# Side chains at the helical surface of PaREP15

A methionine lay near the middle of the binding site, on a helix that also presented leucines, asparagines and further methionines. The target was PaREP15, a putative coiled-coil protein from Candidatus Korarchaeum cryptofilum, and the binder was a 69-residue minibinder. All structures and changes in binding described here were computed, and none was measured at the bench.

Target sequence: MAEVLVTSVLEEALKQFSEKIARKLTEGKRLTDTEIIVLLLDQMNKRMEIMNESLNKRIDDLRDSLSERIAETNKRVDELRDSLSEKIAETNKRVDEIRDSLNERIAETNKRIDELRDSLNERMNEINSSLSEKIAETNRRIDELREDVRALQGEISSIKSDIINLMKEKILK

Starting binder sequence: GLEAQLRAALAPFARERRRFRRAVREGASPLEVKRRFDQMLAAFNQTALPALLMLMEEEEEEEEEEEHN

The predicted pose of the binder on its target:
Amino acid sequence: MAEVLVTSVLEEALKQFSEKIARKLTEGKRLTDTEIIVLLLDQMNKRMEIMNESLNKRIDDLRDSLSERIAETNKRVDELRDSLSEKIAETNKRVDEIRDSLNERIAETNKRIDELRDSLNERMNEINSSLSEKIAETNRRIDELREDVRALQGEISSIKSDIINLMKEKILK
Amino acid sequence: GLEAQLRAALAPFARERRRFRRAVREGASPLEVKRRFDQMLAAFNQTALPALLMLMEEEEEEEEEEEHN
């Protein structure tokens, strides 16, 4: 489009020379070297116009091809985004399930700890009571032994007195 | 002569044309080829009009000489 408007002065000058040369050829006259150069310049100008149009079309075609590839890439990105979002949602569900399972296990473990604590306390109380009872019983046995020892000491003292008294009776007259 | 003067006047175009053809031959990118083409086209436009004016002036001198003979 823009190349069609390049240098209207040049194109008009070439047109005028070409028409003059065409009239000369129609009249059967030979062209001078300078007239041949003018025709070559006109030919180059026309070729340049054709090449410009061809190059512009090629650039436009490449732009269109790249735009199509970008659109396809964007579609693939959208599909990947959707797939990733779906996987994230599934992962979150799995995390929730794991969290719930762990909470249940913690609650059960706490229950078992409470039961063990209660069992140990009960057993400690039973041991303390048993030991206290055994200590009290031992103390009673010690007291009984002390009383037995005192009773025996008393019996020994009584026997000594009886012996002494028997000795006094025999010495008097 | 006139032919030598015209060749000299068109020399900038000839140089840019060689550069354009080299870019095409060497497989330059489409944008680089277009850039070189635009430079060649500009050189042609800048040299072709002065060359035509030289030719117009030479023809006028030839016509004047023929009228005086």

The binder's second helix supplied most of the contacts, reaching from the target's Thr7 and Phe17, past that central Met48, to Leu62. Every mutation was made in the binder, and each mutant was built on and compared with the current lead, initially the starting design.

## The hydrophobic face

The first mutant combined Phe20Val and Leu52Gln, and its predicted engagement of the target waned. Phe20, on the first helix, had rested against the target's Met51, while Leu52, on the second, had fitted among the target's Ala13, Leu14 and Val38. The mutant could not be placed reliably, so its contacts were unknown. Valine has less reach than phenylalanine, and glutamine brings a polar amide to a greasy patch, so either might have been responsible.

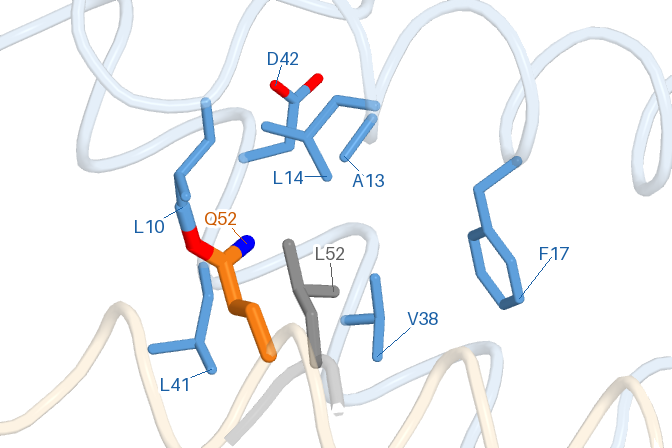
Leu52Gln beside the target's Ala13, Leu14 and Val38, with the old side chain gray, the new one orange and target residues blue. Each close-up shows one of several predicted models, with close polar atoms joined by dashes; the discussion ignores those that don't recur across predictions.

For Phe20Leu with Phe37Gln, the prediction was a loss of affinity. Binder Phe37 had spread its ring across the target's Met48, Met51, Asn52 and Leu55. Again no dependable complex emerged. Methionine packs well against aromatic faces, and this mutant plausibly suffered from removing both rings beside target Met51.

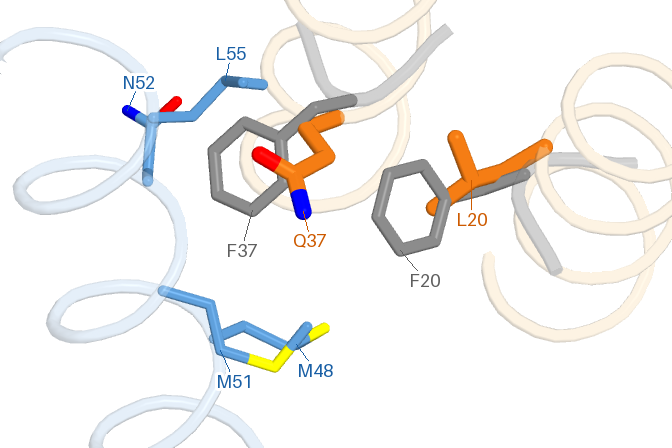
Phe37Gln and Phe20Leu with the target's Met48, Met51, Asn52 and Leu55.

After Leu41Phe and Leu49Val, modelled binding improved. Binder Leu41 had touched the target's Met48, and phenylalanine kept that contact while extending to Glu49. Valine at position 49 exchanged the target's Val9 for Leu10. Elsewhere, binder Lys34 settled against target Leu55, and binder Glu59 against target Glu35. Fuller packing was a reasonable explanation, though neither mutation was tested alone. Both entered the current lead.

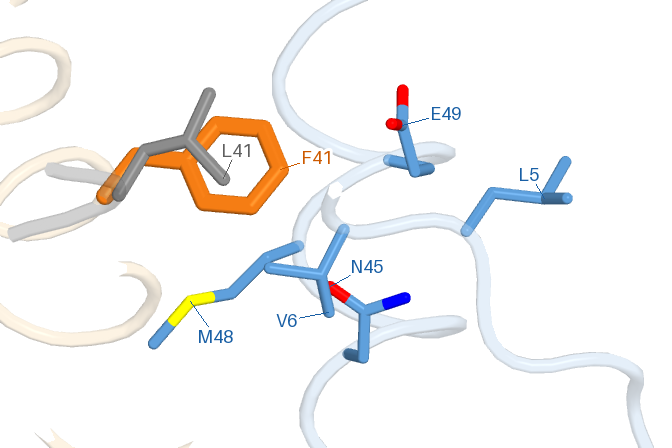
Leu41Phe near the target's Asn45, Met48 and Glu49.

With Met56Trp, the binder was expected to bind about as tightly as before. Methionine had touched the target's Ala13 and Phe17, whereas tryptophan met only Phe17, and binder Glu59 lost its packing on target Glu35. The larger ring apparently fitted without adding anything useful, and Met56 was retained.

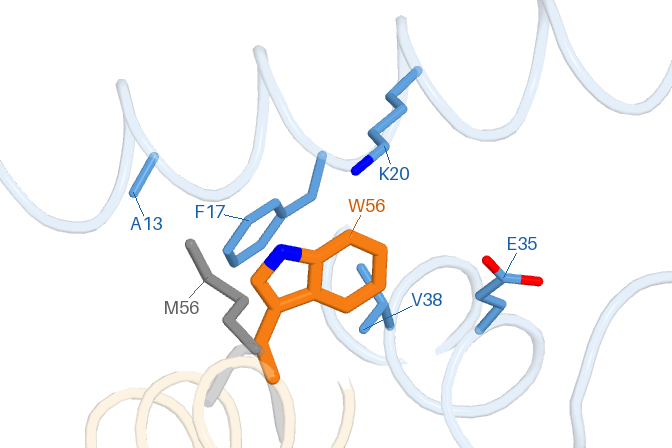
Met56Trp with the target's Ala13 and Phe17.

## Polar contacts and their neighbors

Met40Tyr and Asn45Asp were introduced together, and computed engagement fell sharply. In the current lead, Met40 had lain against the target's Met48 and binder Asn45 against the target's Val6. The mutant's position on the target was uncertain. A rigid tyrosine may have fitted poorly where flexible methionine had served, or aspartate may have been repelled by the target's nearby Glu3 and Glu11.

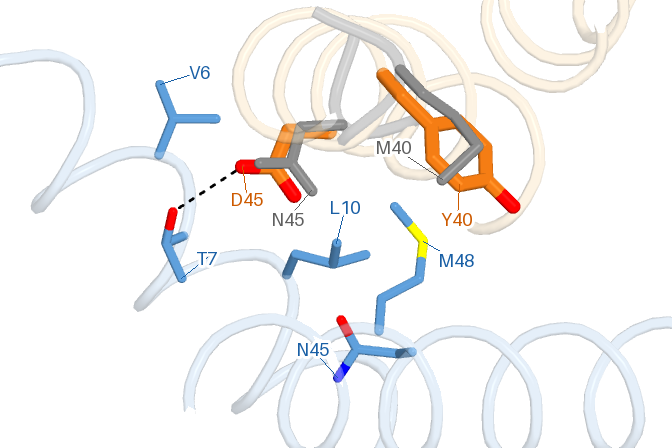
Asn45Asp and Met40Tyr among the target's Val6, Thr7, Leu10 and Met48.

The pairing of Lys34Gln with Asp38Leu brought a large predicted loss of affinity. Lys34 had hydrogen-bonded to the target's Asn52 and Asn56 while packing along Leu55 and Ile59, whereas Asp38 had only grazed Asn52. Lysine suits such a mixed surface because it carries a polar tip on a long hydrocarbon stem. Its loss seemed the likelier cause, but there was no trustworthy model of the complex to check.

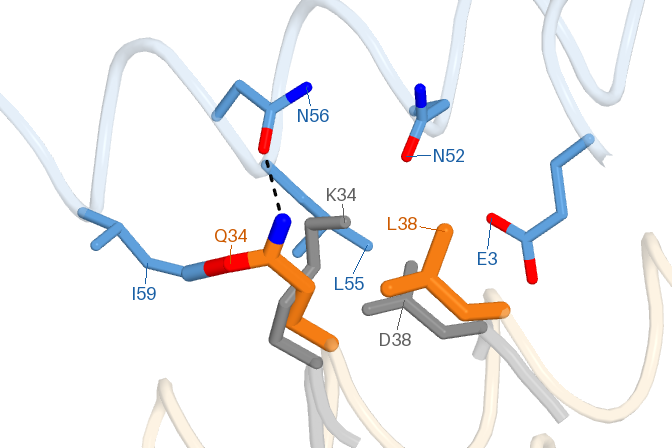
Lys34Gln and Asp38Leu near the target's Asn52, Leu55, Asn56 and Ile59.

Following Asp38Ser and Glu63Ala, binding was predicted to be reduced. Besides altering the marginal contact with target Asn52, this mutant removed the salt bridge from binder Glu63 to the target's Lys20. It found no well-defined placement. The missing charge pair may have mattered, although the serine could not be excused.

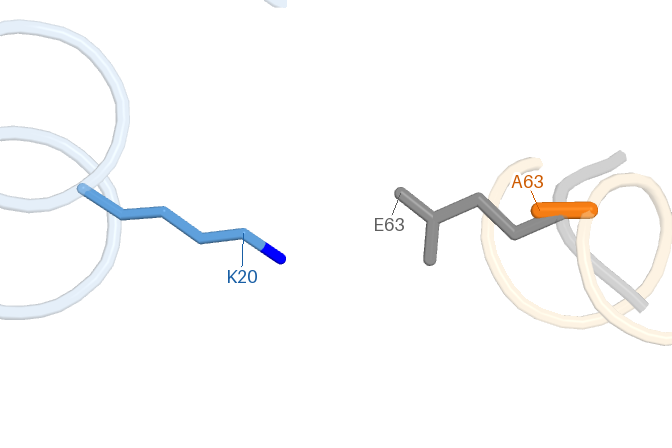
Glu63Ala and the target's Lys20.

With Phe44Lys and Asn45Asp, the binder was expected to bind much less tightly. Phe44 had nestled against the target's Leu41, Met44 and Asn45, next to binder Asn45 on target Val6. No convincing arrangement was obtained. Burying a lysine charge in that largely nonpolar hollow would probably be costly, and aspartate had now appeared in two strongly disfavored mutants, though never alone.

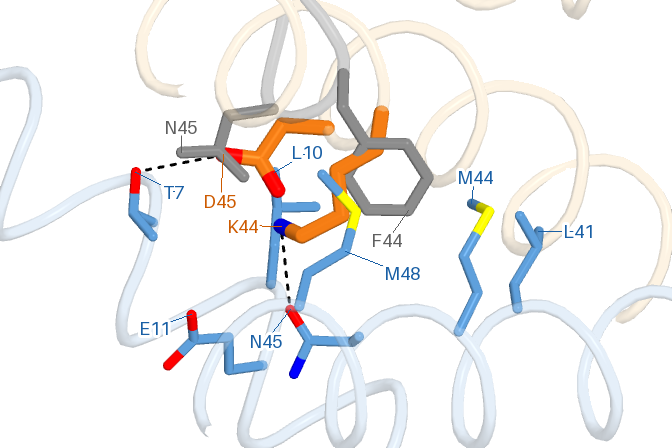
Phe44Lys and Asn45Asp with the target's Leu10, Leu41, Met44 and Asn45.

Asn45Lys was then made by itself, and predicted engagement intensified. The asparagine's packing on target Val6 gave way to a salt bridge between lysine and the target's Glu3. This seemingly outweighed the contacts lost between binder Leu55 and target Val38, and between binder Glu59 and target Glu35. An acidic neighborhood would explain both this result and the poor showing of the aspartate mutants. Lys45 joined the current lead.

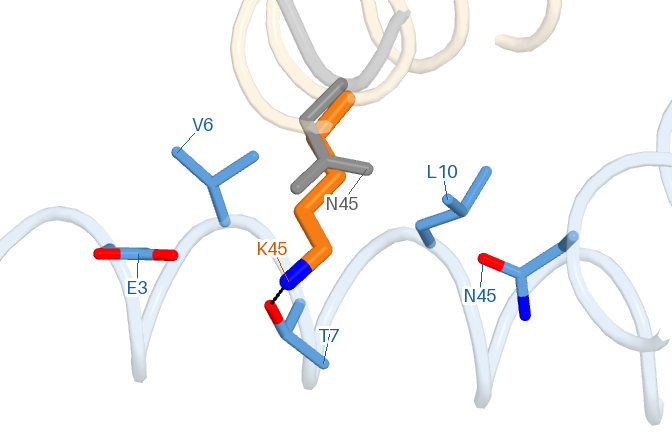
Asn45Lys near the target's Glu3, Val6 and Thr7.

For Leu6Lys with Lys34His, the computed outcome was a steep drop in affinity. Leu6, on the first helix, had just brushed the target's Ile37, and the mutant could not be positioned with any certainty. Histidine, like glutamine earlier, is shorter than lysine and may have failed to reach the target's Asn52 and Asn56 while covering Leu55 and Ile59. The new charge beside target Ile37 could also have contributed.

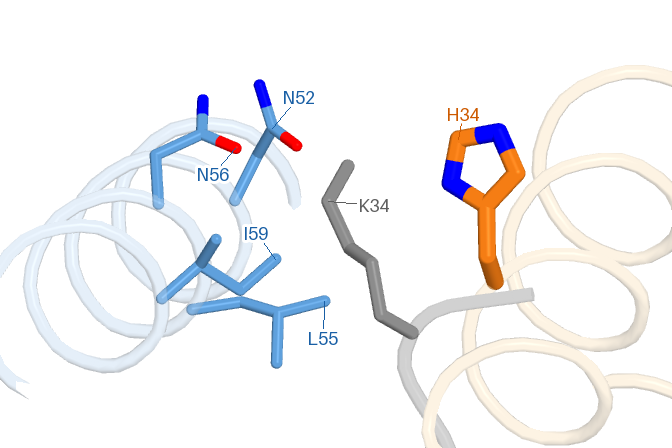
Lys34His with the target's Asn52, Leu55, Asn56 and Ile59.

After Phe44His and Lys45Arg, predicted binding increased. Histidine preserved the phenylalanine's packing on the target's Leu41, Met44, Asn45 and Met48 and added a hydrogen bond to the backbone of Leu41. Arginine traded the salt bridge with target Glu3 for one with Glu11 and leaned on Thr7. The binder's Leu6, Phe41 and Leu52 also gained packing on the target's Ile37, Asn45 and Phe17, respectively. Unlike lysine, histidine at position 44 could apparently offer polarity while keeping a flat ring in the hollow. The two mutations shared the credit and were carried forward.

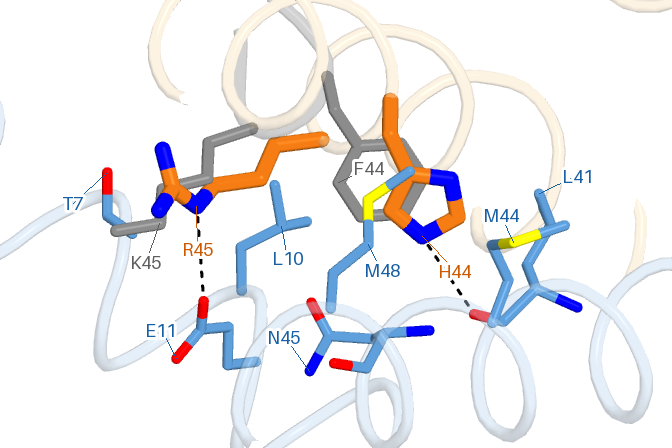
Phe44His and Lys45Arg among the target's Thr7, Glu11, Leu41, Met44, Asn45 and Met48.

## Across the length of the site

With Phe20Ile and Glu59Tyr, the binder was expected to bind less tightly. Isoleucine made no lasting contact where phenylalanine had met target Met51. Tyrosine gave up a salt bridge to the target's Lys20, instead packing on Phe17, Lys20 and Glu35 and hydrogen-bonding to Glu35. The first helix picked up contacts with the target's Asp33, Ile37 and Met44, while binder Phe41 and Ala48 lost theirs with target Asn45 and Leu10. The new contacts evidently did not compensate, perhaps because the ring or the charge pair was worth more.

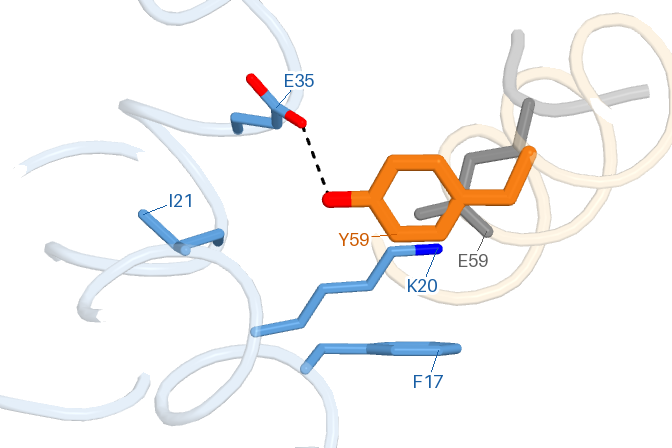
Glu59Tyr with the target's Phe17, Lys20 and Glu35.

The combination of Phe37Ser and Glu58Lys weakened modelled engagement severely, leaving no reliable bound structure. Serine was too small to cover the target's Met48, Met51, Asn52 and Leu55 as Phe37 had. Glu58 had packed on and hydrogen-bonded to the target's Thr34, and lysine cannot accept a hydrogen bond as a carboxylate does. Either loss could have been damaging.

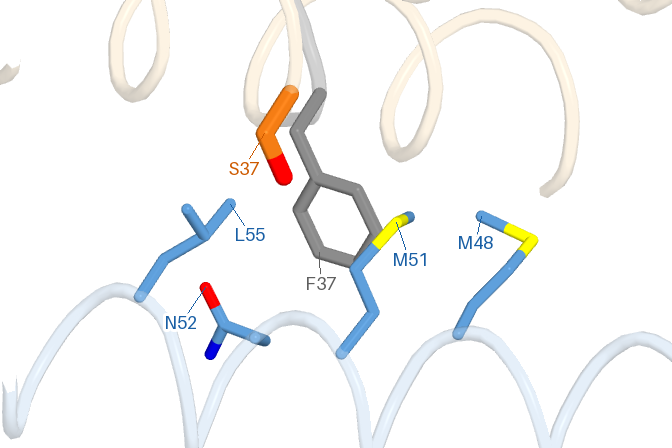
Phe37Ser facing the target's Met48, Met51, Asn52 and Leu55.

For Leu6Phe, Pro30Ile and Arg45His together, the prediction was a gain of affinity. Position 6 stayed on the target's Ile37, now with a broader side chain, and position 30 moved from the target's Leu62 to Ile59. Histidine relinquished arginine's contact with target Thr7 and its salt bridge, but packed on the target's Leu10 and Glu11 and hydrogen-bonded to Glu11 and Asn45. Position 45 thus seemed able to serve the acidic patch without a salt bridge. All three mutations passed into the current lead, their separate contributions unresolved.

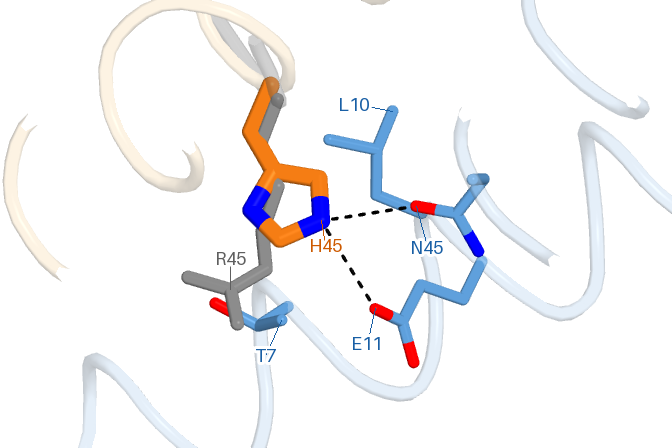
Arg45His with the target's Thr7, Leu10, Glu11 and Asn45.

## The margins of the interface

After Pro12Val, Val33Ile and Pro50Ile, predicted binding was essentially unchanged. Positions 12 and 50 had no persistent target contact before or after, and position 33 still only skimmed target Leu55. Binder Thr47 gained packing on target Leu41, while His44 lost its backbone hydrogen bond, and Phe41 and Ala48 slipped from target Asn45 and Leu10. Peripheral locations may have explained the tolerance, and the mutations were not kept.

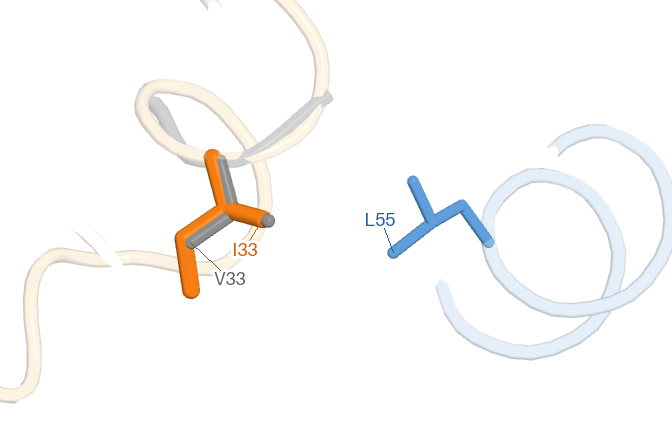
Val33Ile beside the target's Leu55.

With His45Ile and Met54Asn, the binder was expected to bind far less tightly. Isoleucine packed on the target's Thr7 and Leu10 but could not reproduce histidine's hydrogen bonds. Asparagine scarcely reached target Thr34, on which Met54 had rested. Binder Leu2 gained contact with that threonine, while Phe41 lost target Asn45. Both mutations removed something plausibly useful, so neither could take the blame alone.

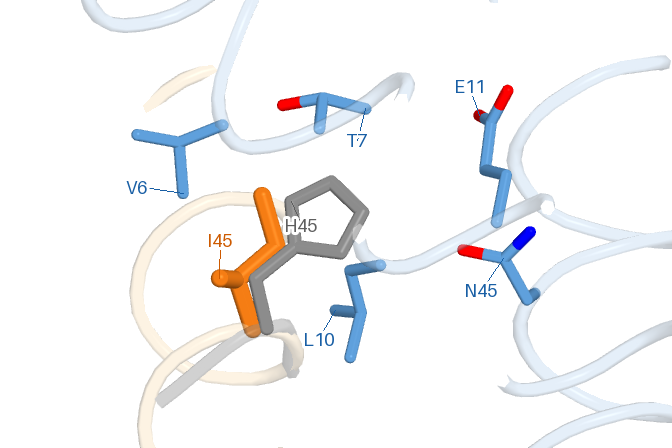
His45Ile near the target's Thr7, Leu10, Glu11 and Asn45.

With Met54Ala as the sole mutation, predicted engagement waned greatly. Alanine hardly touched target Thr34, and binder Ala48 lost its packing on target Leu10. These modest contact changes did not fully explain so large an effect. They suggested that position 54 needed methionine's reach, and that Met54Asn might have accounted for much of the preceding loss.

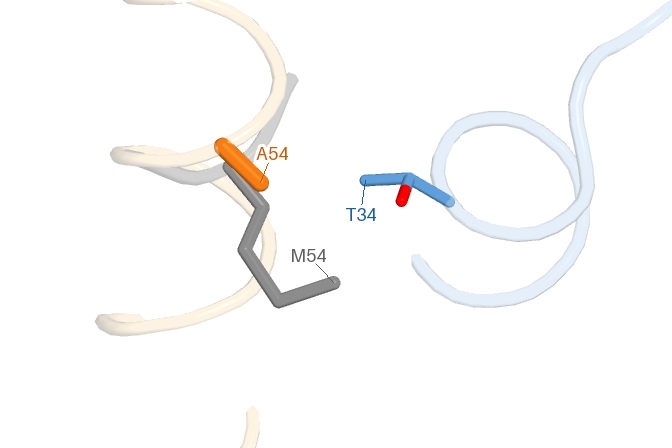
Met54Ala and the target's Thr34.

## The complete interface

The best design was the lead established by Leu6Phe, Pro30Ile and Arg45His. Relative to the start, it carried Leu6Phe, Pro30Ile, Leu41Phe, Phe44His, Asn45His and Leu49Val. Its interface was modelled with confidence, and it was predicted to bind far better than the starting design.

Final binder sequence: GLEAQFRAALAPFARERRRFRRAVREGASILEVKRRFDQMFAAHHQTAVPALLMLMEEEEEEEEEEEHN

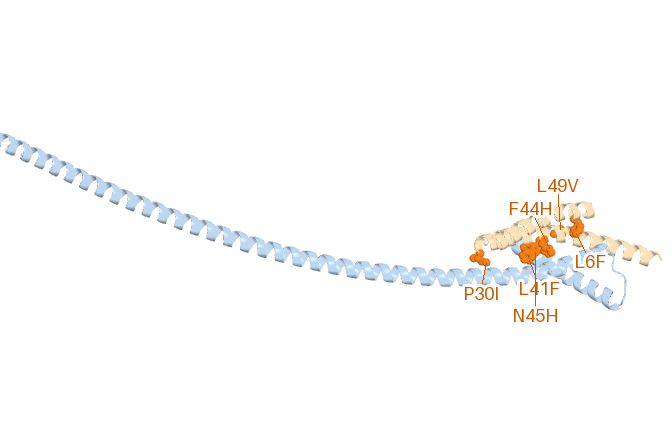
The whole final complex, with the target pale blue, the binder pale orange and side chains that differ from the start shown as orange spheres.

The predictions favored a binder that covered the target's methionine-rich stripe with large hydrophobic side chains: phenylalanines at binder positions 13, 20, 37 and 41, alongside Met40. Binder Leu52 and Met56 continued the packing toward the target's Phe17, Phe6 covered the target's Ile37, and a long Met54 lay on the target's Thr34.

Among polar contacts, they favored Lys34 against the target's Asn52 and Asn56, a ring at position 44 that could also hydrogen-bond, and a basic or hydrogen-bond-donating side chain at position 45, near the target's Glu3 and Glu11. Binder glutamates remained paired with the target's Thr34 and Lys20.

The predictions argued against shrinking the binder's Phe20, Phe37 or Met54, replacing Lys34, or putting lysine at position 44 or aspartate at 45. Of those warnings, only the one for Met54 rested on a mutation tested alone. Extra bulk at position 56 or at the periphery brought no predicted benefit.